The target was a response regulatory domain-containing protein from Tengunoibacter tsumagoiensis. Its binding site combined one face of a helix with a neighbouring loop, and the binder was a 124-residue nanobody.

Target sequence: MDQAQKAVIIKPWNSVHAIIELQLRLELFSVKSYEDHLIALSELPQLVMKPDLIVIDLTVKNLPSIVAGIQSCCPNVRLIVLVDEKETKLAEDIRRLHNTHVLFKPFTVKTLLDLVRGDIYVEPTETN

Starting nanobody: EVQLVESGGGLVQPGGSLRLSCAASGRTSSTGQMGWYRQAPGKGRELVAGIYLASGITGYADSVKGRFTISRDNAKNTLYLQMNSLRPEDTAVYYCAFTPELYVEFYEESYDYWGQGTLVTVSS

Predicted complex (target, then binder):
């Protein structure tokens, strides 16, 4: 049990979820994945060891409320919210939340990992 | 500097199979991603299948899932698309694409290099 950091992914399962999980594990995160955000919301408050990082990709109307709820149970967690390029108002709402970063699709794995490592701040137009 | 050449297209009856090949030459990378795209007459180009080269993780469009298989022969630097149970709606020009950048999604705009295309016609 020599894992330095813990990560949670909240995203429906697909190849994108799979590559994010693999890349975080290569960064030595212990990763727990939730395909259903309702299950994630019910379980996160019950964790003894809170995650250091949560990556969220959800297409739901109340995403800012979900993010705020996560912060209530996990006040020190770093949040990366994946948002479609055209959802600029949603991104503004989410960006106002504490320790929350928005990453617009599409993006490279390098950009994701640099943000995870804290090496760069990701701007909305970094993807081509 | 990278060149992609597709082959294997042709005329096939509904229910038939074809295997497309994409030979890559030039300064390619063991990282990044490749994909197959197709364009039917009068329509936009759409994703068929993609593969992340280092991890081998693949993704498929819903319309081809279970029928098509993307694969790569690293020794030959060749990408394949095995197409089974072909339907008339699979008729299109099929393009191979490559980028040395590893994107989280198989976005058409992310690819730097494209082949000339190979025509697949599925007709009775």
């Amino acid at each position: 049990m020599d894992q330095a950091q813990k990560a949670v992914i909240i995203k429906p399962w697909n190849s994108v979820h799979a590559i994010i999980e693999l890349q975080l594990r290569l960064e030595l995160f212990s990763v727990k994945s939730y395909e259903d955000h309702l299950i994630a919301l019910s379980e996160l408050p019950q964790l003894v060891m809170k995650p250091d990082l949560i990556v969220i990709d959800l297409t739901v109307k109340n995403l800012p409320s979900i993010v705020a709820g996560i912060q209530s149970c996990c006040p020190n967690v770093r949040l990366i919210v994946l948002v479609d390029e055209k959802e600029t108002k949603l991104a503004e709402d989410i960006r106002r939340l504490h320790n929350t970063h928005v990453l617009f699709k599409p993006f490279t794995v390098k950009t994701l990992l640099d943000l995870v490592r804290g090496d760069i701040y990701v701007e909305p137009t970094e993807t081509n | 500097e990278v060149q992609l050449v597709e082959s294997g297209g042709g005329l096939v009856q509904p229910g038939g199979s074809l295997r497309l090949s994409c030979a890559a030459s030039g300064r390619t990378s063991s990282t990044g991603q490749m994909g197959w795209y197709r364009q039917a007459p009068g329509k936009g180009r759409e994703l068929v299948a993609g593969i992340y080269l280092a991890s081998g993780i693949t993704g498929y469009a819903d319309s081809v899932k279970g029928r098509f298989t993307i694969s790569r022969d690293n020794a030959k630097n060749t990408l394949y698309l095995q197409m089974n149970s072909l339907r008339p709606e699979d008729t299109a020009v099929y393009y191979c694409a490559f980028t040395p950048e590893l994107y989280v999604e198989f976005y058409e705009e992310s690819y730097d290099y494209w082949g000339q295309g190979t025509l697949v016609t599925v007709s009775s």

Numbering is sequential along each chain, not by an antibody scheme. The nanobody's CDR2 lay against the target helix around Ile19, while CDR3 ran along target Pro106 to Val109. Each mutant was made from the template, the best design up to that point. All structures and binding effects were predicted, not measured, and may be mistaken.

## Mutant 1

The binder received lysine in place of Tyr52, which touched target Ile19, and phenylalanine in place of Tyr103, which lay against target Phe107 and Thr108. All told, this mutant was predicted to bind more weakly. It could not be placed reliably, so the cost may have come from the charge beside a hydrophobic residue, the missing hydroxyl at 103, or both.

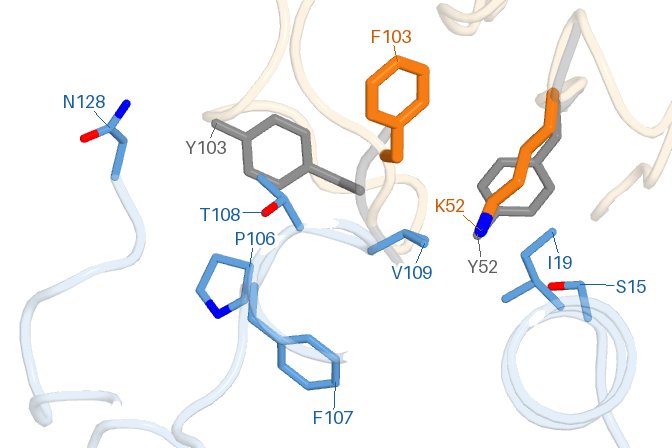
Lysine in place of Tyr52 and phenylalanine in place of Tyr103, overlaid on the template's pose, with old side chains gray, new ones orange and target residues, including Ile19 and Phe107, blue. Dashes in these pictures mark polar contacts in a single prediction; a bond that most other predictions lack is treated as absent in the text.

## Mutant 2

Next came phenylalanine in place of binder Met34, which had no consistent target contact, and arginine in place of Tyr107, which rested on target Pro106. Predicted affinity stayed about level, and the template was retained. The arginine kept the proline contact and paired with target Asp84, a salt bridge that perhaps only repaid the loss of the ring.

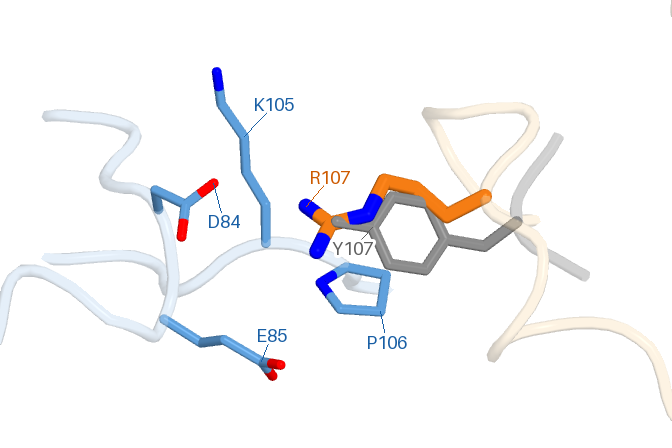
Arginine in place of Tyr107, with target Asp84 and Pro106.

## Mutant 3

This binder had asparagine in place of Gln33 and arginine in place of Glu109; neither original residue touched the target steadily. The modelled complex strengthened, and this mutant became the template. Arg109 formed a salt bridge with target Glu85, while Asn33 made no lasting contact. Offering a positive charge to an acidic loop was the likelier cause, though the substitutions were not separated.

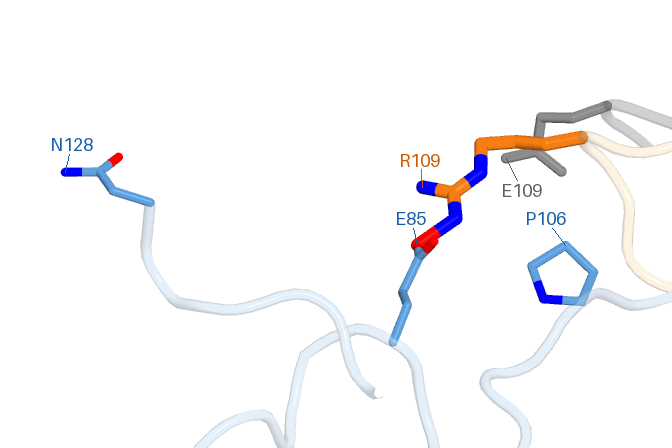
Arginine in place of Glu109, with target Glu85 and Pro106.

## Mutant 4

Serine went in place of both binder Tyr103, against target Phe107 and Thr108, and Arg109, paired with target Glu85. The computed association was far weaker than the template's. No dependable pose emerged, but serine was probably too small to supply the ring's packing, and it could not form the salt bridge.

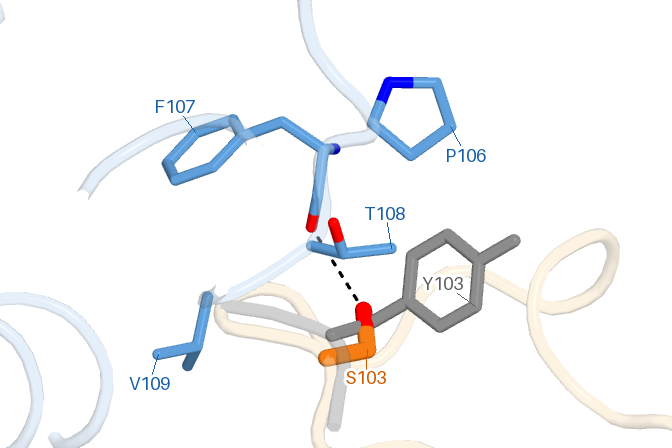
Serine in place of Tyr103, with target Phe107 and Thr108.

## Mutant 5

The binder took tyrosine in place of Gly59, which grazed target Ser15, and tryptophan in place of Tyr103, on target Phe107 and Thr108. Overall, it was predicted to bind much more weakly. Its placement was uncertain; either larger side chain may have crowded the interface.

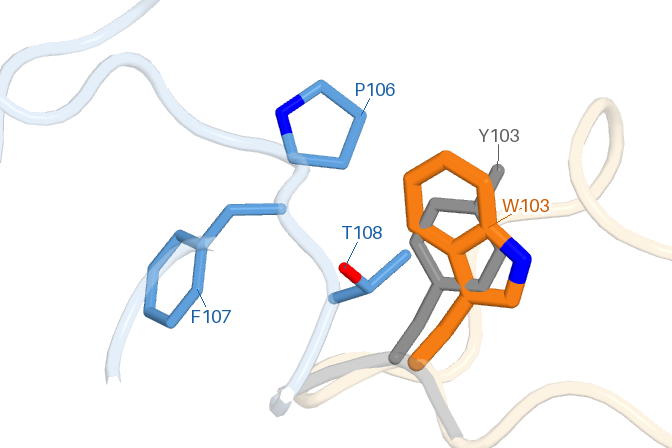
Tryptophan in place of Tyr103, with target Pro106, Phe107 and Thr108.

## Mutant 6

Threonine was put in place of both binder Val104 and Arg109. The valine sat among target Val16, Ile20, Phe107 and Val109, and the arginine paired with target Glu85. The result was a predicted loss of affinity. Thr104 kept the backbone hydrogen bond to target Phe107 but packed only against that residue and Ile19, and the salt bridge was gone. Although threonine resembles valine in shape, its hydroxyl probably suited this greasy pocket poorly.

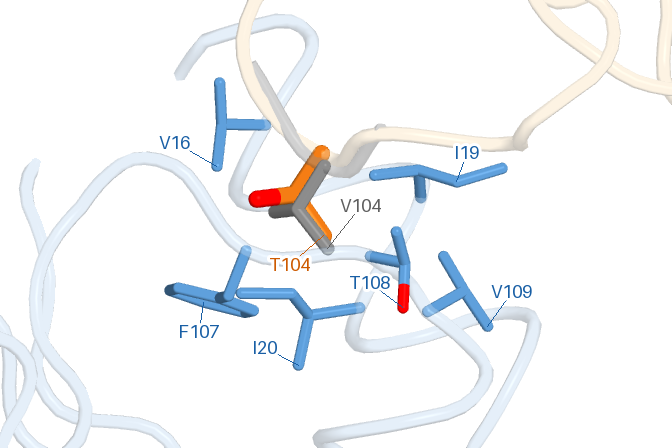
Threonine in place of Val104, with target Val16, Ile19, Ile20 and Phe107.

## Mutant 7

Here the binder had arginine in place of Tyr103, which covered target Phe107 and Thr108, and lysine in place of Arg109, the partner of target Glu85. With these substitutions, the modelled complex weakened greatly and had no trustworthy pose. Since lysine preserved the charge at 109, suspicion fell more on the lost aromatic ring.

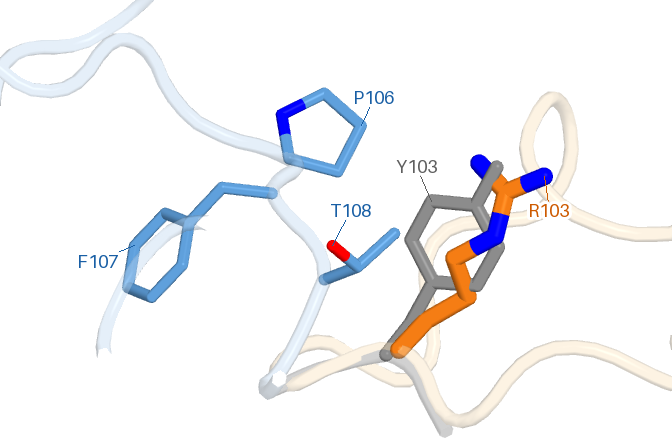
Arginine in place of Tyr103, with target Phe107 and Thr108.

## Mutant 8

CDR2 received leucine in place of Ile57, which lay along target Ser15, Ala18, Ile19 and Leu22, and arginine in place of Thr58, which skimmed target Ser15. Predicted binding was about as strong as before, so the template stood. Leucine still reached target Ala18 and Ile19, perhaps the contacts that mattered most, and the arginine stayed peripheral.

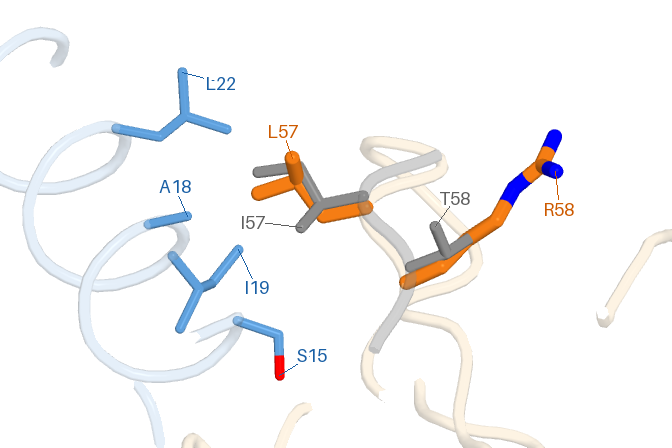
Leucine in place of Ile57 and arginine in place of Thr58, with target Ser15, Ala18, Ile19 and Leu22.

## Mutant 9

CDR3 carried serine in place of Tyr103, on target Phe107 and Thr108, and tryptophan in place of Glu105. In this template, the glutamate touched target Val16 and formed a salt bridge with target Lys105, close to the target's like-charged Asp57. Altogether, the mutant was expected to bind far more weakly. No pose was convincing, though shrinking a packing residue and adding bulk between charges could both have hurt.

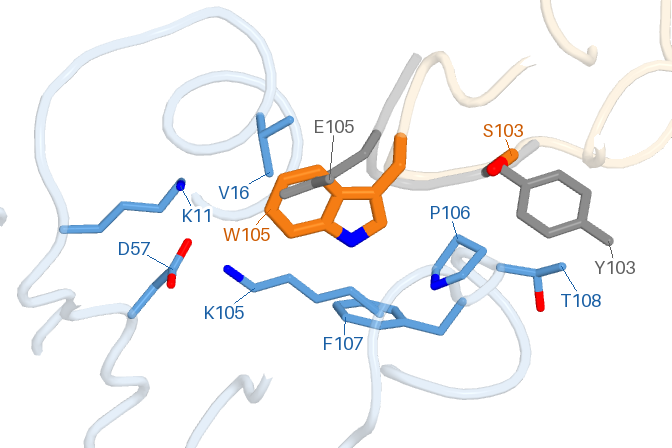
Serine in place of Tyr103 and tryptophan in place of Glu105, with target Val16, Asp57, Lys105 and Phe107.

## Mutant 10

The binder had alanine in place of Gly59, at the edge of target Ser15, and threonine in place of Glu105, beside target Val16 and Lys105. Computed affinity fell steeply, leaving the pose unresolved. The lost charge pair may have mattered, or position 59 may have had no room for a side chain.

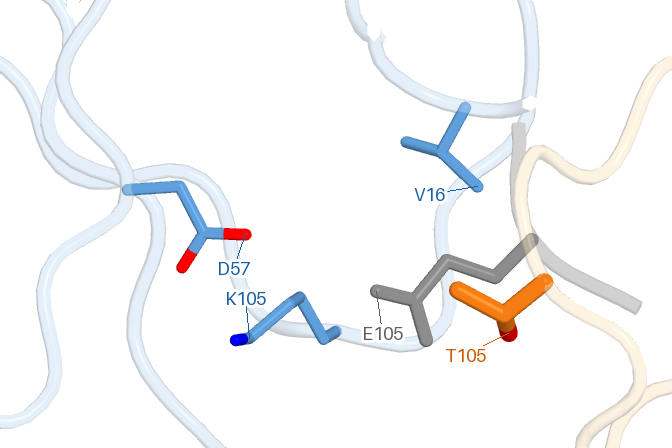
Threonine in place of Glu105, with target Val16, Asp57 and Lys105.

## Mutant 11

Tryptophan went in place of binder Val104, in the pocket by target Val16 and Phe107, and leucine in place of Arg109, opposite target Glu85. These substitutions severely weakened the predicted complex, and no clear arrangement emerged. The indole was probably too large for the pocket, and leucine offered the glutamate no charge.

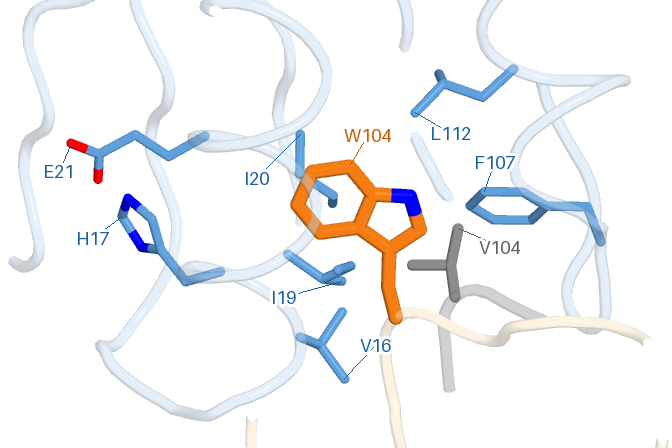
Tryptophan in place of Val104, overlaid on the template's pose, with target Val16, Ile20 and Phe107.

## Mutant 12

Phenylalanine stood in place of both binder Tyr52, on target Ser15 and Ile19, and Leu102, which held target Val109 through packing and a backbone hydrogen bond. The modelled association was much weaker than the template's. Without a reliable pose, contacts could not explain why such conservative changes cost so much.

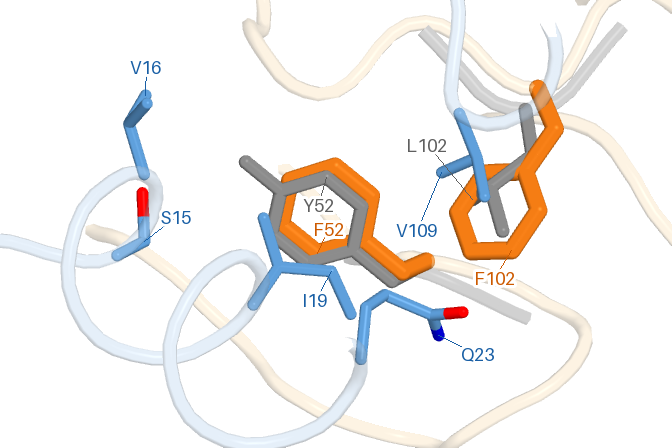
Phenylalanine in place of Tyr52 and Leu102, with target Ser15, Ile19 and Val109.

## Mutant 13

The binder received tryptophan in place of Tyr52, against target Ser15 and Ile19, and serine in place of Glu105, paired with target Lys105. In sum, it was predicted to bind far less tightly. Its position was ill defined, so a poorly fitting ring and the lost glutamate both remained possible causes.

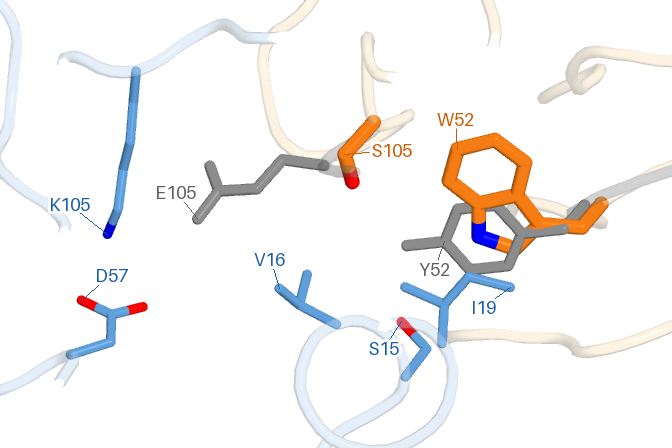
Tryptophan in place of Tyr52 and serine in place of Glu105, overlaid on the template's pose, with target Ser15, Ile19 and Lys105.

## Mutant 14

CDR3 took valine in place of Tyr107, which rested on target Pro106, and isoleucine in place of Ser110, which had no steady contact. The binder showed a large gain in predicted affinity and became the template.

Both new side chains packed against target Pro106, and binder Val104 now reached target Ile19. Binder Glu105 moved away from target Val16 and Asp57 and gave up its salt bridge, instead touching target Pro106 and hydrogen-bonding to the backbone of target Phe107. Aliphatic cover for the proline ring and less charge repulsion plausibly helped, though neither substitution could be credited alone.

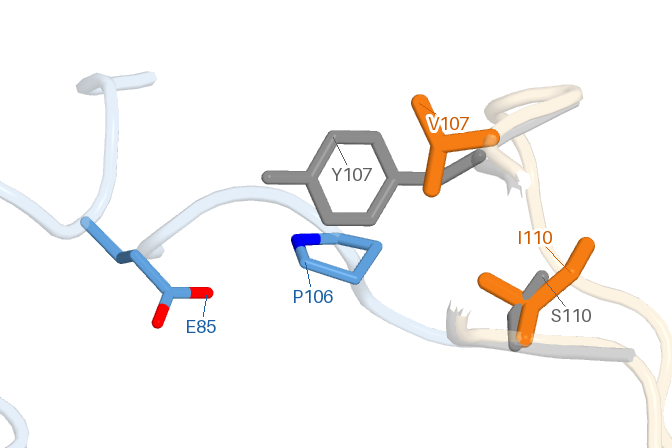
Valine in place of Tyr107 and isoleucine in place of Ser110, with target Glu85 and Pro106.

## Mutant 15

The binder had phenylalanine in place of Tyr52, on target Ser15 and Ile19, and tyrosine in place of Leu102, on target Val109. Owing to this pair, the computed complex weakened sharply. Both positions kept their contacts, and Tyr102 also reached target Ile19, but binder Glu105 lost its hydrogen bond to target Phe107. As in mutant 12, a ring at 102 may have disturbed CDR3, or the hydroxyl at 52 may have mattered.

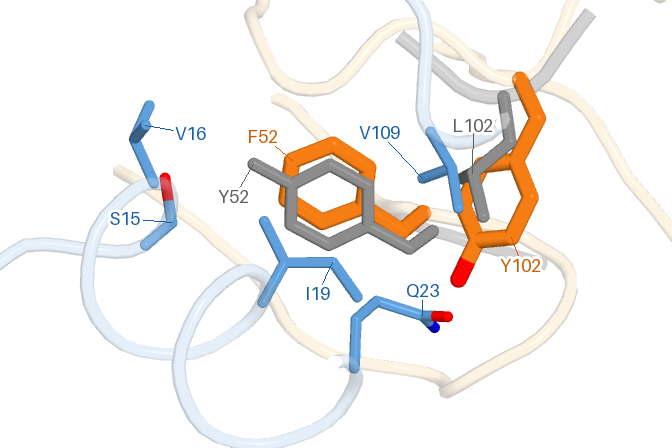
Phenylalanine in place of Tyr52 and tyrosine in place of Leu102, with target Ser15, Ile19 and Val109.

## Mutant 16

Serine went in place of binder Tyr52, against target Ser15 and Ile19, and tyrosine in place of Phe106, which brushed target Ser15. Predicted binding was far weaker than the template's. The nanobody adopted a different pose, with Ser52 just reaching target Leu26 and Tyr106 lying on target Pro106. Removing the ring at 52 may have loosened CDR2 from the helix.

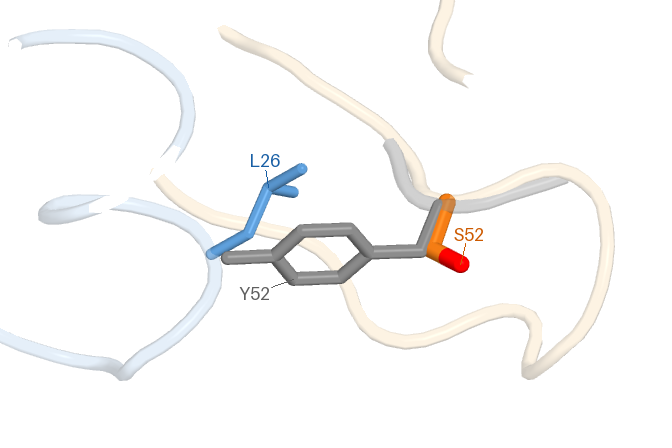
Serine in place of Tyr52, with the template overlaid on the mutant's pose and target Leu26 drawn.

## What the predictions favored

The best design was mutant 14, which carried Asn33, Val107, Arg109 and Ile110 and was predicted to bind far more strongly than the start.

Final nanobody: EVQLVESGGGLVQPGGSLRLSCAASGRTSSTGNMGWYRQAPGKGRELVAGIYLASGITGYADSVKGRFTISRDNAKNTLYLQMNSLRPEDTAVYYCAFTPELYVEFVERIYDYWGQGTLVTVSS

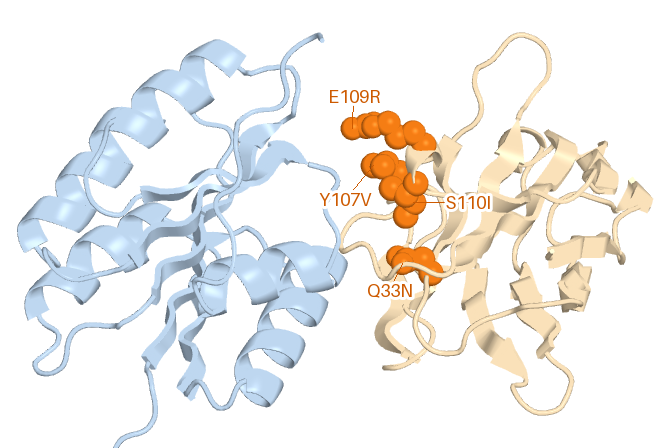
The final complex, with the target pale blue, the binder pale orange and side chains differing from the start as orange spheres.

The predictions favored a CDR3 whose Leu102 and Val104 made backbone hydrogen bonds to target Val109 and Phe107, with the compact valine in the hydrophobic pocket and binder Tyr103 across the target loop. Around that core, they preferred branched aliphatic side chains at binder 107 and 110 over target Pro106, glutamate at binder 105, and arginine at binder 109 facing target Glu85. Against the helix, they favored binder Tyr52 and either isoleucine or leucine at 57.

They argued against replacing binder Tyr52 or Tyr103, even with other aromatics, and against rings at 102, polarity or bulk at 104, and enlarging Gly59. Because the substitutions all came in pairs, each of these preferences remained an inference.